The target was UPF0102 protein Greene101449_662, from Candidatus Peregrinibacteria.

Target sequence: MADHLITGRNGEDVAMRYLLTSGYGLLGRNVRIARDELDLIVYDPVDGVIVFVEVKSRTINDPDFTPLLNFTDDKRACVARAAQRWIADQEKEWGWRIDLVLVAEGKVIDHLKDVNN

Starting antibody Fv, numbered sequentially along each chain: VH: EVQLLESGGGVVQPGGSLRLSCAASGFTGRVLSENWVRQAPGRGLEWVSAIIVYSGSTYYADSVKGRFTISRDNSKNTLYLQMNSLRAEDTAVYYCAKKGRYEDEDGDYSVEWYWGQGTLVTVSS VL: DIVMTQSPLSLPVTPGEPASISCRSSQSSSPLRFEQVADWYLQKPGQSPQLLIYLTSYRASGVPDRFSGSGSGTDFTLKISRVEAEDVGVYYCMQNTEFPYTFGQGTRLEIK

Structure prediction before any mutation:
Amino acid sequence: MADHLITGRNGEDVAMRYLLTSGYGLLGRNVRIARDELDLIVYDPVDGVIVFVEVKSRTINDPDFTPLLNFTDDKRACVARAAQRWIADQEKEWGWRIDLVLVAEGKVIDHLKDVNN
Amino acid sequence: EVQLLESGGGVVQPGGSLRLSCAASGFTGRVLSENWVRQAPGRGLEWVSAIIVYSGSTYYADSVKGRFTISRDNSKNTLYLQMNSLRAEDTAVYYCAKKGRYEDEDGDYSVEWYWGQGTLVTVSS
Amino acid sequence: DIVMTQSPLSLPVTPGEPASISCRSSQSSSPLRFEQVADWYLQKPGQSPQLLIYLTSYRASGVPDRFSGSGSGTDFTLKISRVEAEDVGVYYCMQNTEFPYTFGQGTRLEIK
């Protein structure tokens, strides 16, 4: 396998590596709940909550793009619905939030916390 | 260049106490946790204790809980291990080990574990 | 506590040939079911341990590409595609998914 294929990996792998090297614990990737899918589920040991991470990848030279404008009310509702179902399946009721991680050109360029509010 | 230097090892009788120090310099990335790991003569590695930098939370192996206390002095960038009620089975080389995250020039996220050279603790009567 | 079990414990290798070391983690008692990851360390004779692989499959800085790591579930593998004389030492897997962190017993790699 050529090295350039490794460096071209998708934005979810980049976001996962960023989060895990930042001290978060991995609970799930690409978790399907009914018709919805959660990109990453991690544990934030500082805040003591479950974090459902939506990953957005883009080309760094896209002039039409802001991260929050592409996290639509419909997408937020889908993620929140899947998050609530995932939480309900746990042995106890955990606190939780939704974060947005923006990836461009193989780098995390922004990490927006608690975008569900 | 990252440098970790342990000190404070020595010979002590069972029931005695020692305080280990680890002085650190040269870090350019973010330190996530600071750890003590020990290795008894001729044996494998055993994790002993950690302190999480951003929260101050501390964790201990069951074999040392209640006897050892990890702490740090941020102003001196020094990690400590206070070891009380020492037993013969605590005889080991003690390593200071720090886990850091860094972003390289290519933007890849990486982990580094930096290890000191170790300090010998001998518990014998 | 998660127990890490390595195999083999002794690994004599002819220079230039591949080597493979296995590590298996025991079941976690945590209420959260973390996906398990493992680190790999090499301790050369007379030296402190050095990190080879983190998060199961990522090479640490400066580690040659003949070293690779993989894993699925609780099973982890370190491979060396062609063993060199400088690879002699004891290899440890470590779980850092939950405290207390735990190491495997070590695998002594020797040139025969």

Every structure and effect on binding described here was computed, not measured.

The first trial made the heavy-chain change Tyr109→Trp in CDR-H3. The tyrosine lay against target Tyr18 and Val108 and hydrogen-bonded to the Val108 backbone, while its own backbone bonded to target Arg17. The change was expected to leave affinity about the same, and the starting design remained the baseline. Tryptophan kept only the bond to Arg17, which suggested that the tyrosine's other contacts were not essential.

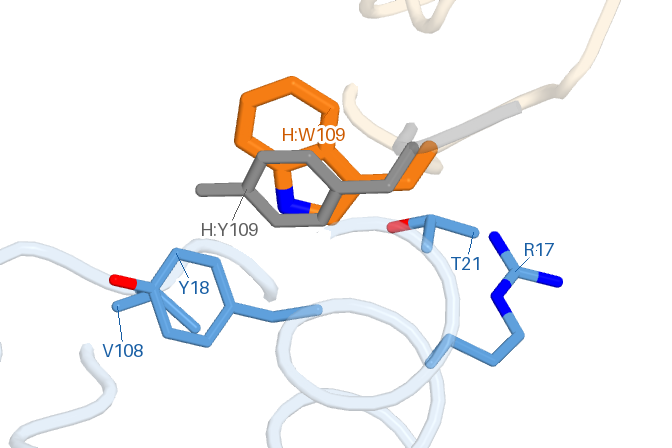
Heavy-chain Tyr109→Trp, with the old side chain in gray, the new one in orange, and target Arg17, Tyr18, Thr21 and Val108 in blue. Throughout, dashed lines are the polar contacts of just the one model drawn; the description keeps to bonds found in a majority of the models.

Next door, heavy-chain Ser110→Asn replaced a serine that only grazed target Thr21. The complex was predicted to be tighter than with the baseline, and the change was carried forward. Asparagine formed a hydrogen bond to target Arg17. Its side-chain carbonyl reaches farther than a serine hydroxyl and is a good acceptor for arginine, which likely explained the gain.

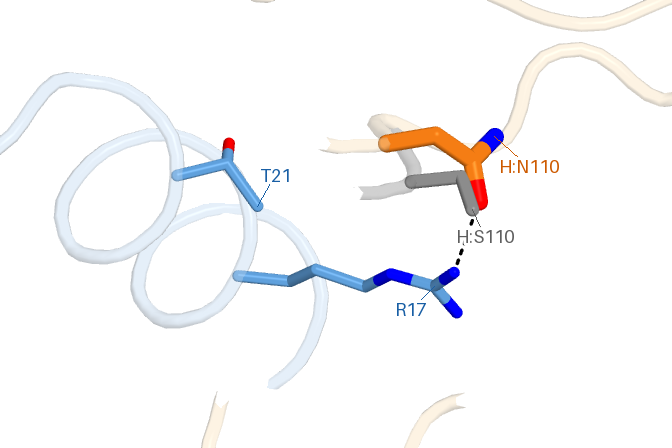
Heavy-chain Ser110→Asn beside target Arg17 and Thr21.

The third trial combined heavy-chain Tyr59→Asp + light-chain Glu35→Asp. The CDR-H2 tyrosine brushed target Pro45, and the CDR-L1 glutamate rested on target Leu26, their backbones joined by a hydrogen bond. Against the baseline, this variant was modelled as binding more weakly, so it was dropped. Asp35 preserved the Leu26 contacts, while Asp59 had no lasting hold on the target. The contacts changed too little to show which substitution was responsible.

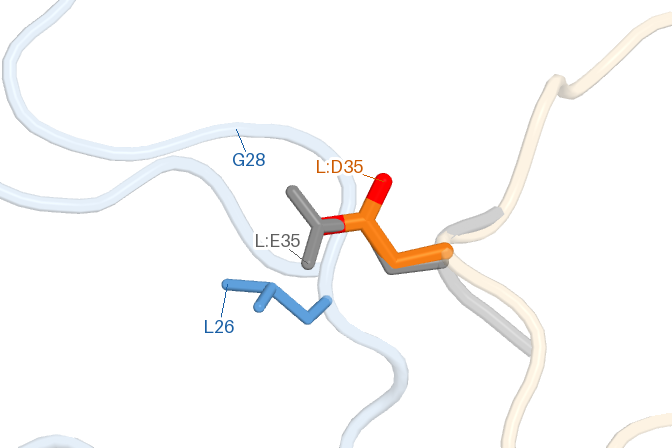
Light-chain Glu35→Asp with target Leu26 and Gly28.

Then came heavy-chain Ile52→Tyr + light-chain Leu32→Thr. The CDR-H2 isoleucine just reached target Val46, whereas the CDR-L1 leucine nestled among target Leu27, Tyr43, Ile50 and Trp94. The pair was predicted to impair binding severely and was discarded. The antibody could no longer be placed reliably on the target. A small, polar threonine may have suited that hydrophobic patch poorly, or the bulky tyrosine may have crowded its surroundings.

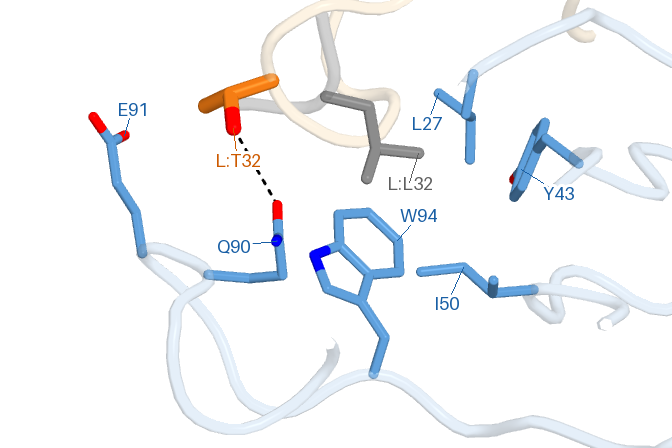
Light-chain Leu32→Thr with target residues including Leu27, Tyr43, Ile50 and Trp94.

Heavy-chain Glu103→Pro altered a CDR-H3 residue that formed a salt bridge with target Lys107. The prediction flagged it as probably looser than the baseline, and glutamate stayed. Proline made no stable contact, and heavy-chain Asn110 lost its bond to target Arg17. New contacts, from heavy-chain Arg101 to the target Tyr18 backbone and from light-chain Leu55 to Arg17, apparently did not compensate. Besides removing a charge, proline restricts the backbone and may have reshaped the loop.

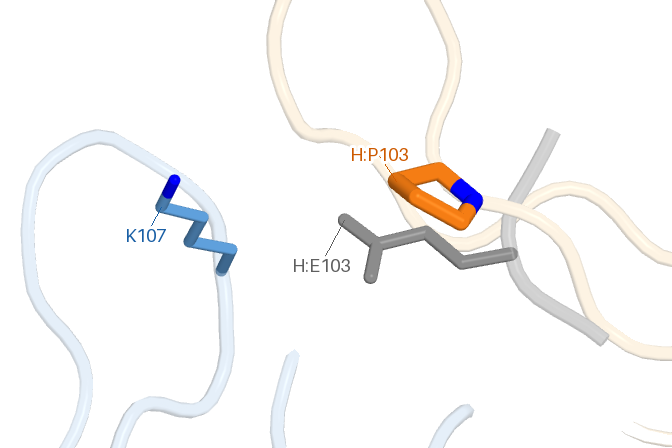
Heavy-chain Glu103→Pro near target Lys107.

The sixth trial made the light-chain changes Glu35→Phe + Tyr54→Gln. The glutamate sat against target Leu26, and the tyrosine, a framework residue, hydrogen-bonded to target Arg17. Together they were expected to lower affinity, and neither was kept. Phe35 maintained the Leu26 contacts, but Gln54 hardly reached Arg17. Heavy-chain Leu32 also lost touch with target Ser22, and heavy-chain Glu103 lost its salt bridge. A poorer hold on Arg17 was a plausible cause, although neither change was tested alone.

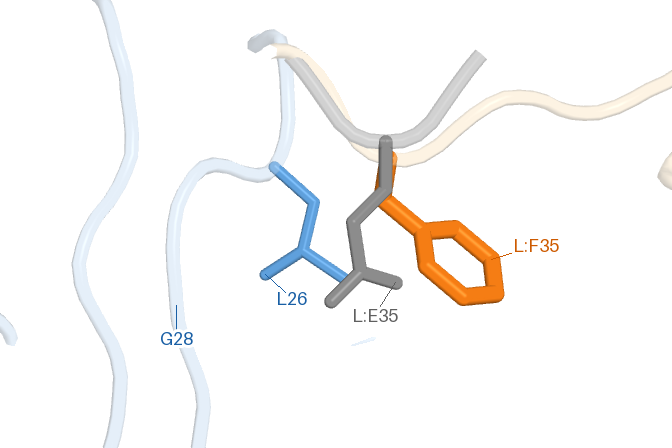
Light-chain Glu35→Phe alongside target Leu26 and Gly28.

Light-chain Phe34→Leu exchanged a CDR-L1 ring that lay across target Gly25, Leu27 and Tyr43. The computed complex was tighter than with the baseline, so Leu34 joined heavy-chain Asn110 in the design. Leucine touched the same residues, leaving no new contact to explain the gain. Perhaps its smaller, branched side chain fitted this surface more comfortably than a flat ring.

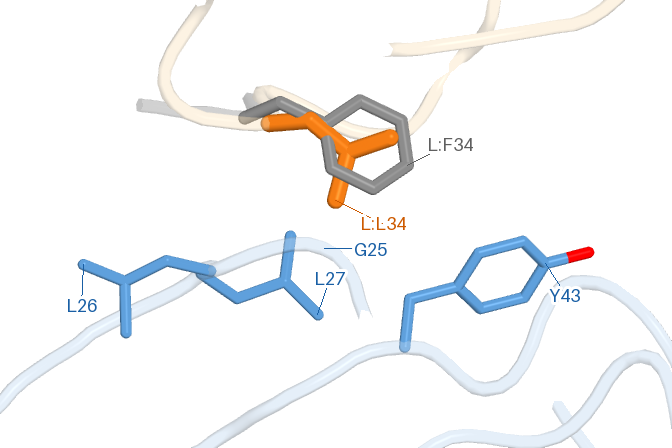
Light-chain Phe34→Leu with target Gly25, Leu26, Leu27 and Tyr43.

The eighth trial paired heavy-chain Arg101→Phe + light-chain Pro31→Tyr. The CDR-H3 arginine leaned on target Thr21 and hydrogen-bonded to target Ser22, while the CDR-L1 proline rested on target Trp94. Compared with the baseline, the variant was predicted to bind more weakly and was set aside. Phe101 touched target Tyr18, Thr21 and Ser22 without a hydrogen bond, and Tyr31 met target Glu91 and Lys92 instead of Trp94. Either trade could have been unfavorable.

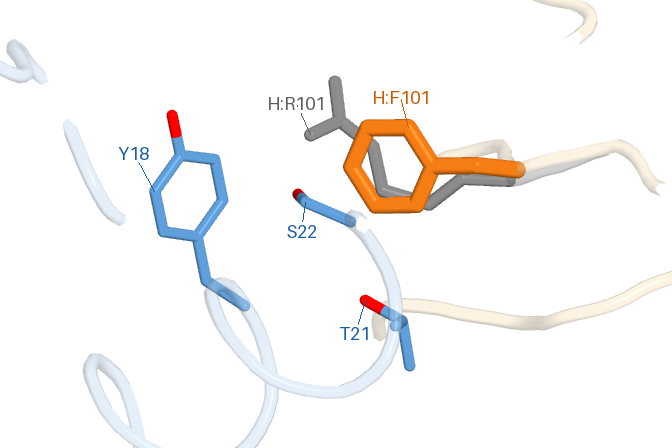
Heavy-chain Arg101→Phe in the paired variant, with target Tyr18, Thr21 and Ser22.

Heavy-chain Arg101→Phe was then tried alone, again replacing the partner of target Thr21 and Ser22. It impaired modelled binding by itself and was not adopted. The ring lay against both residues, and light-chain Leu34 lost contact with target Tyr43. Phenylalanine has no polar group to offer these hydroxyl-bearing target residues, which may have contributed.

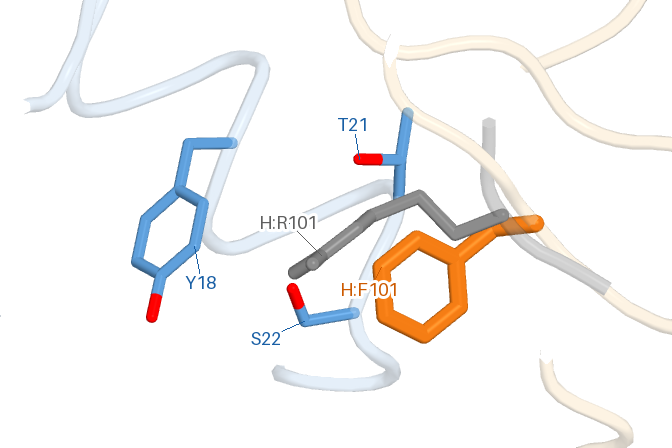
Heavy-chain Arg101→Phe alone, with target Tyr18, Thr21 and Ser22.

Heavy-chain Arg101→Trp put a larger ring in place of the same arginine, beside target Thr21 and Ser22. This came out as probably indistinguishable from the baseline in predicted affinity, so arginine remained. Tryptophan covered both residues without the Ser22 hydrogen bond. Heavy-chain Asn110 also lost its bond to target Arg17, and light-chain Leu34 its contact with target Tyr43. The broader ring may have offset those losses better than phenylalanine could.

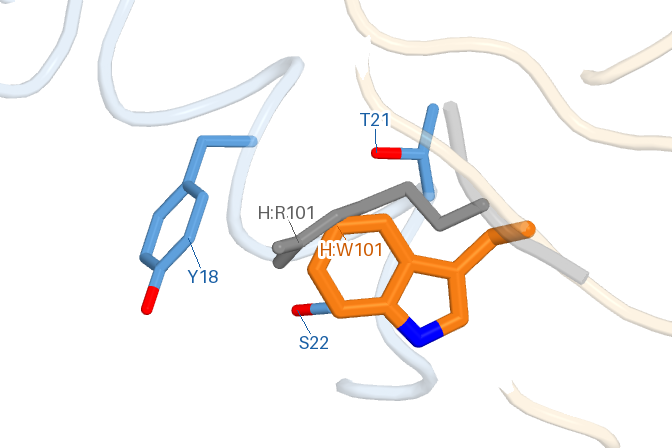
Heavy-chain Arg101→Trp beside target Tyr18, Thr21 and Ser22.

The eleventh trial made the heavy-chain changes Leu32→Gly + Ser55→Ala. The CDR-H1 leucine pressed against target Ser22, and the CDR-H2 serine skimmed target Val46. The pair was expected to lower affinity sharply and was rejected. Ala55 settled onto Val46, but Gly32 made no lasting contact. Elsewhere, some contacts appeared, including a hydrogen bond from light-chain Tyr58 to target Asp13, and others vanished, including the bond from heavy-chain Asn110 to target Arg17. Flexible glycine may have unsettled the loops, though its role was not isolated.

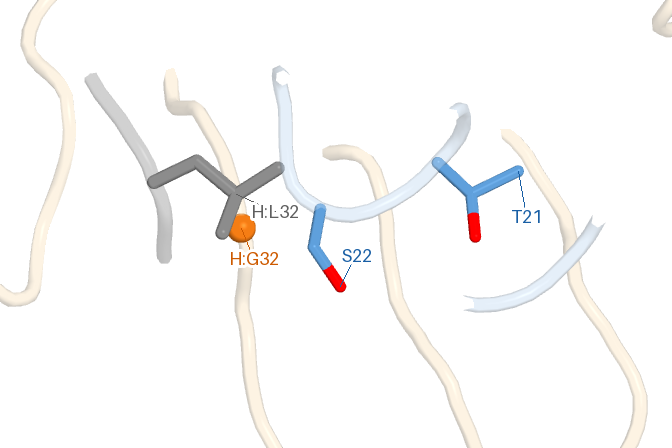
Heavy-chain Leu32→Gly near target Thr21 and Ser22.

Heavy-chain Ser57→Gly + light-chain Leu55→Met followed. The CDR-H2 serine had no consistent target partner, while the CDR-L2 leucine sat on target Leu20 and Thr21. The predicted complex was much looser, and the baseline stood. Methionine touched the same residues and glycine still had no partner, so the contacts did not explain the drop. Both changes add flexibility, which might have carried a cost.

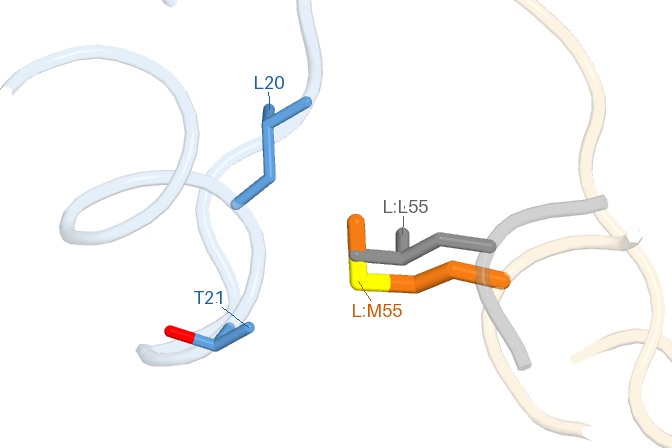
Light-chain Leu55→Met with target Leu20 and Thr21.

Light-chain Glu35→Trp returned to the residue that lay against target Leu26 and bonded to its backbone. Variant and baseline were computed to bind about equally, and glutamate was retained. Tryptophan kept those contacts and also reached target Leu20. The backbone bond had now survived aspartate, phenylalanine and tryptophan, suggesting that main-chain placement mattered more here than the side chain.

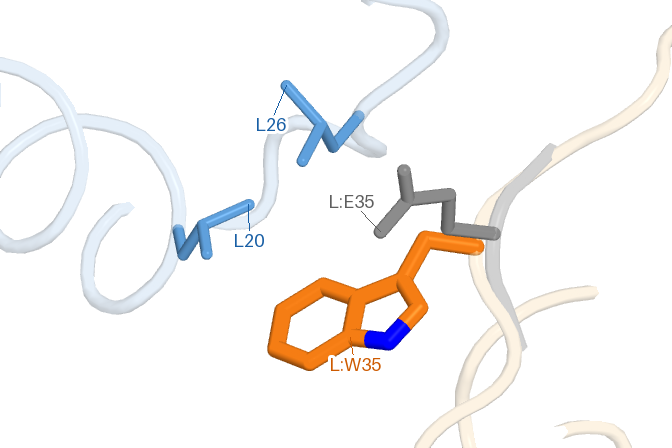
Light-chain Glu35→Trp beside target Leu20 and Leu26.

Light-chain Pro31→Asp replaced the proline resting on target Trp94. It made no clear difference to predicted binding and was not taken forward. Aspartate gave up the Trp94 contact and sat near target Glu91, another negative charge. Both effects would ordinarily be unwelcome, so the position probably contributed little, with water perhaps screening the repulsion.

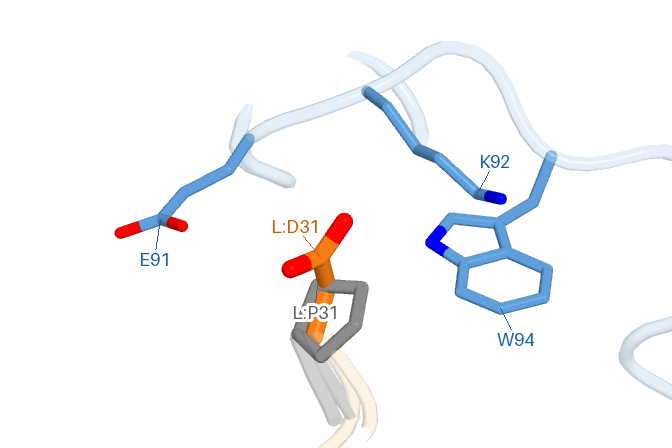
Light-chain Pro31→Asp with target Glu91, Lys92 and Trp94.

Heavy-chain Arg101→Gln revisited the arginine that touched target Thr21 and hydrogen-bonded to target Ser22. The prediction marked it as tighter than the baseline, and it was carried forward. Glutamine stayed against Thr21 and hydrogen-bonded to Thr21, Ser22 and the backbone of target Tyr18. A compact amide that both donates and accepts hydrogen bonds likely matched this polar stretch of helix better than arginine or either aromatic ring.

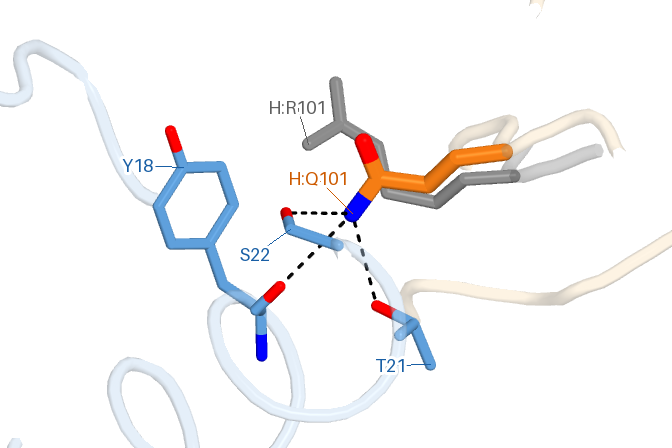
Heavy-chain Arg101→Gln beside target Tyr18, Thr21 and Ser22.

Light-chain Arg33→Thr shortened a CDR-L1 residue in glancing contact with target Leu26 and Leu27. Affinity was expected to stay essentially intact, and the baseline was unchanged. Threonine touched the same residues just as lightly, consistent with a minor role for this side chain. Heavy-chain Asp108 lost its salt bridge to target Arg9 without an evident penalty.

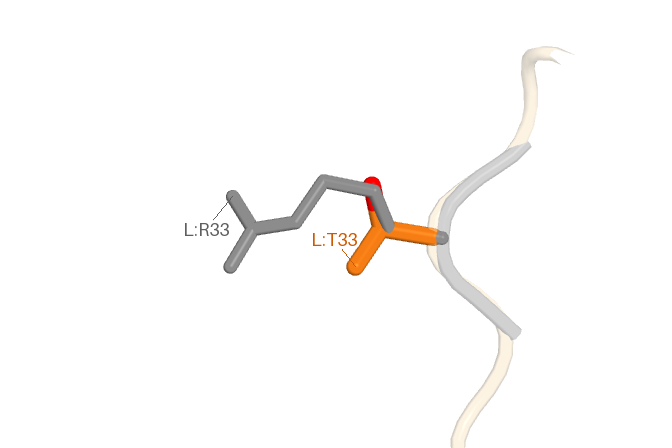
Close-up of light-chain Arg33→Thr.

The seventeenth trial combined heavy-chain Tyr54→Glu + Tyr109→His. Tyr54, in CDR-H2, rested on target Val46. Tyr109 by now lay against target Arg17, Tyr18, Thr21 and Val108, with its original hydrogen bonds in place. The complex was predicted to be tighter than with the baseline, and both changes were kept. Glu54 still touched Val46, while His109 retained the backbone bond to Arg17 and contact with Tyr18 and Val108. Heavy-chain Gln101 settled against target Ser22, but heavy-chain Ile52 parted from Val46 and heavy-chain Glu103 from target Lys107. These contacts offered no clear explanation, and neither change could be credited alone.

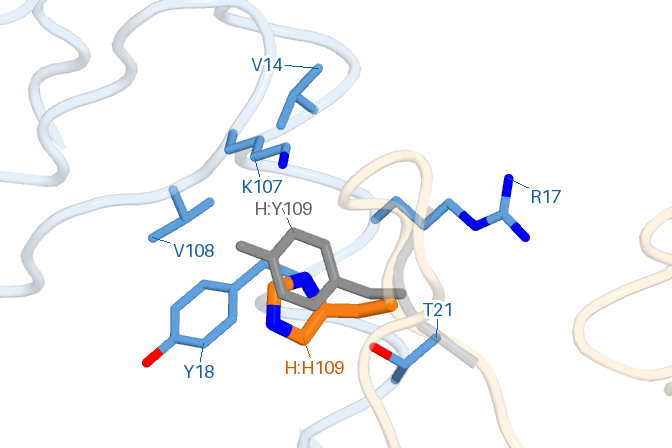
Heavy-chain Tyr109→His with target residues including Arg17, Tyr18, Thr21 and Val108.

The best design therefore carried heavy-chain Tyr54→Glu + Arg101→Gln + Tyr109→His + Ser110→Asn and light-chain Phe34→Leu. It was predicted to bind far better than the starting antibody, and its interface was modelled with confidence.

Final sequence: VH: EVQLLESGGGVVQPGGSLRLSCAASGFTGRVLSENWVRQAPGRGLEWVSAIIVESGSTYYADSVKGRFTISRDNSKNTLYLQMNSLRAEDTAVYYCAKKGQYEDEDGDHNVEWYWGQGTLVTVSS VL: DIVMTQSPLSLPVTPGEPASISCRSSQSSSPLRLEQVADWYLQKPGQSPQLLIYLTSYRASGVPDRFSGSGSGTDFTLKISRVEAEDVGVYYCMQNTEFPYTFGQGTRLEIK

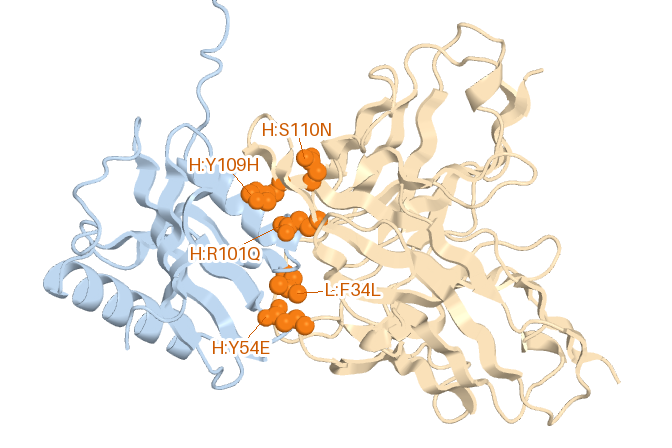
The whole final complex, with the target in pale blue, the antibody in pale orange, and side chains that differ from the start as orange spheres.

Overall, the predictions favored compact polar partners for the target helix running through Arg17 to Ser22. The clearest examples were glutamine at heavy-chain 101, bonding to target Tyr18, Thr21 and Ser22, and asparagine at heavy-chain 110, bonding to target Arg17. That arginine was also held by a salt bridge from heavy-chain Asp108, the backbone of heavy-chain His109, and light-chain Tyr54 and Tyr58. Heavy-chain Leu32 and Val111 and light-chain Leu55 supplied nonpolar contact along the same helix.

On the target's strands, the predictions favored aliphatic side chains in CDR-L1. Light-chain Leu32 occupied the patch formed by target Leu27, Tyr43, Ile50 and nearby Trp94, and leucine was preferred to phenylalanine at light-chain 34. Light-chain 35 seemed mainly to need its backbone paired with target Leu26, while light-chain 31 and 33 tolerated the single changes tried.

The predictions argued against phenylalanine at heavy-chain 101 and proline at heavy-chain 103. The largest predicted losses all involved replacing an interface leucine, at heavy-chain 32, light-chain 32 or light-chain 55. Each came with a second change in CDR-H2, so the cautious reading was to keep those leucines and also avoid the accompanying changes at heavy-chain 52, 55 and 57.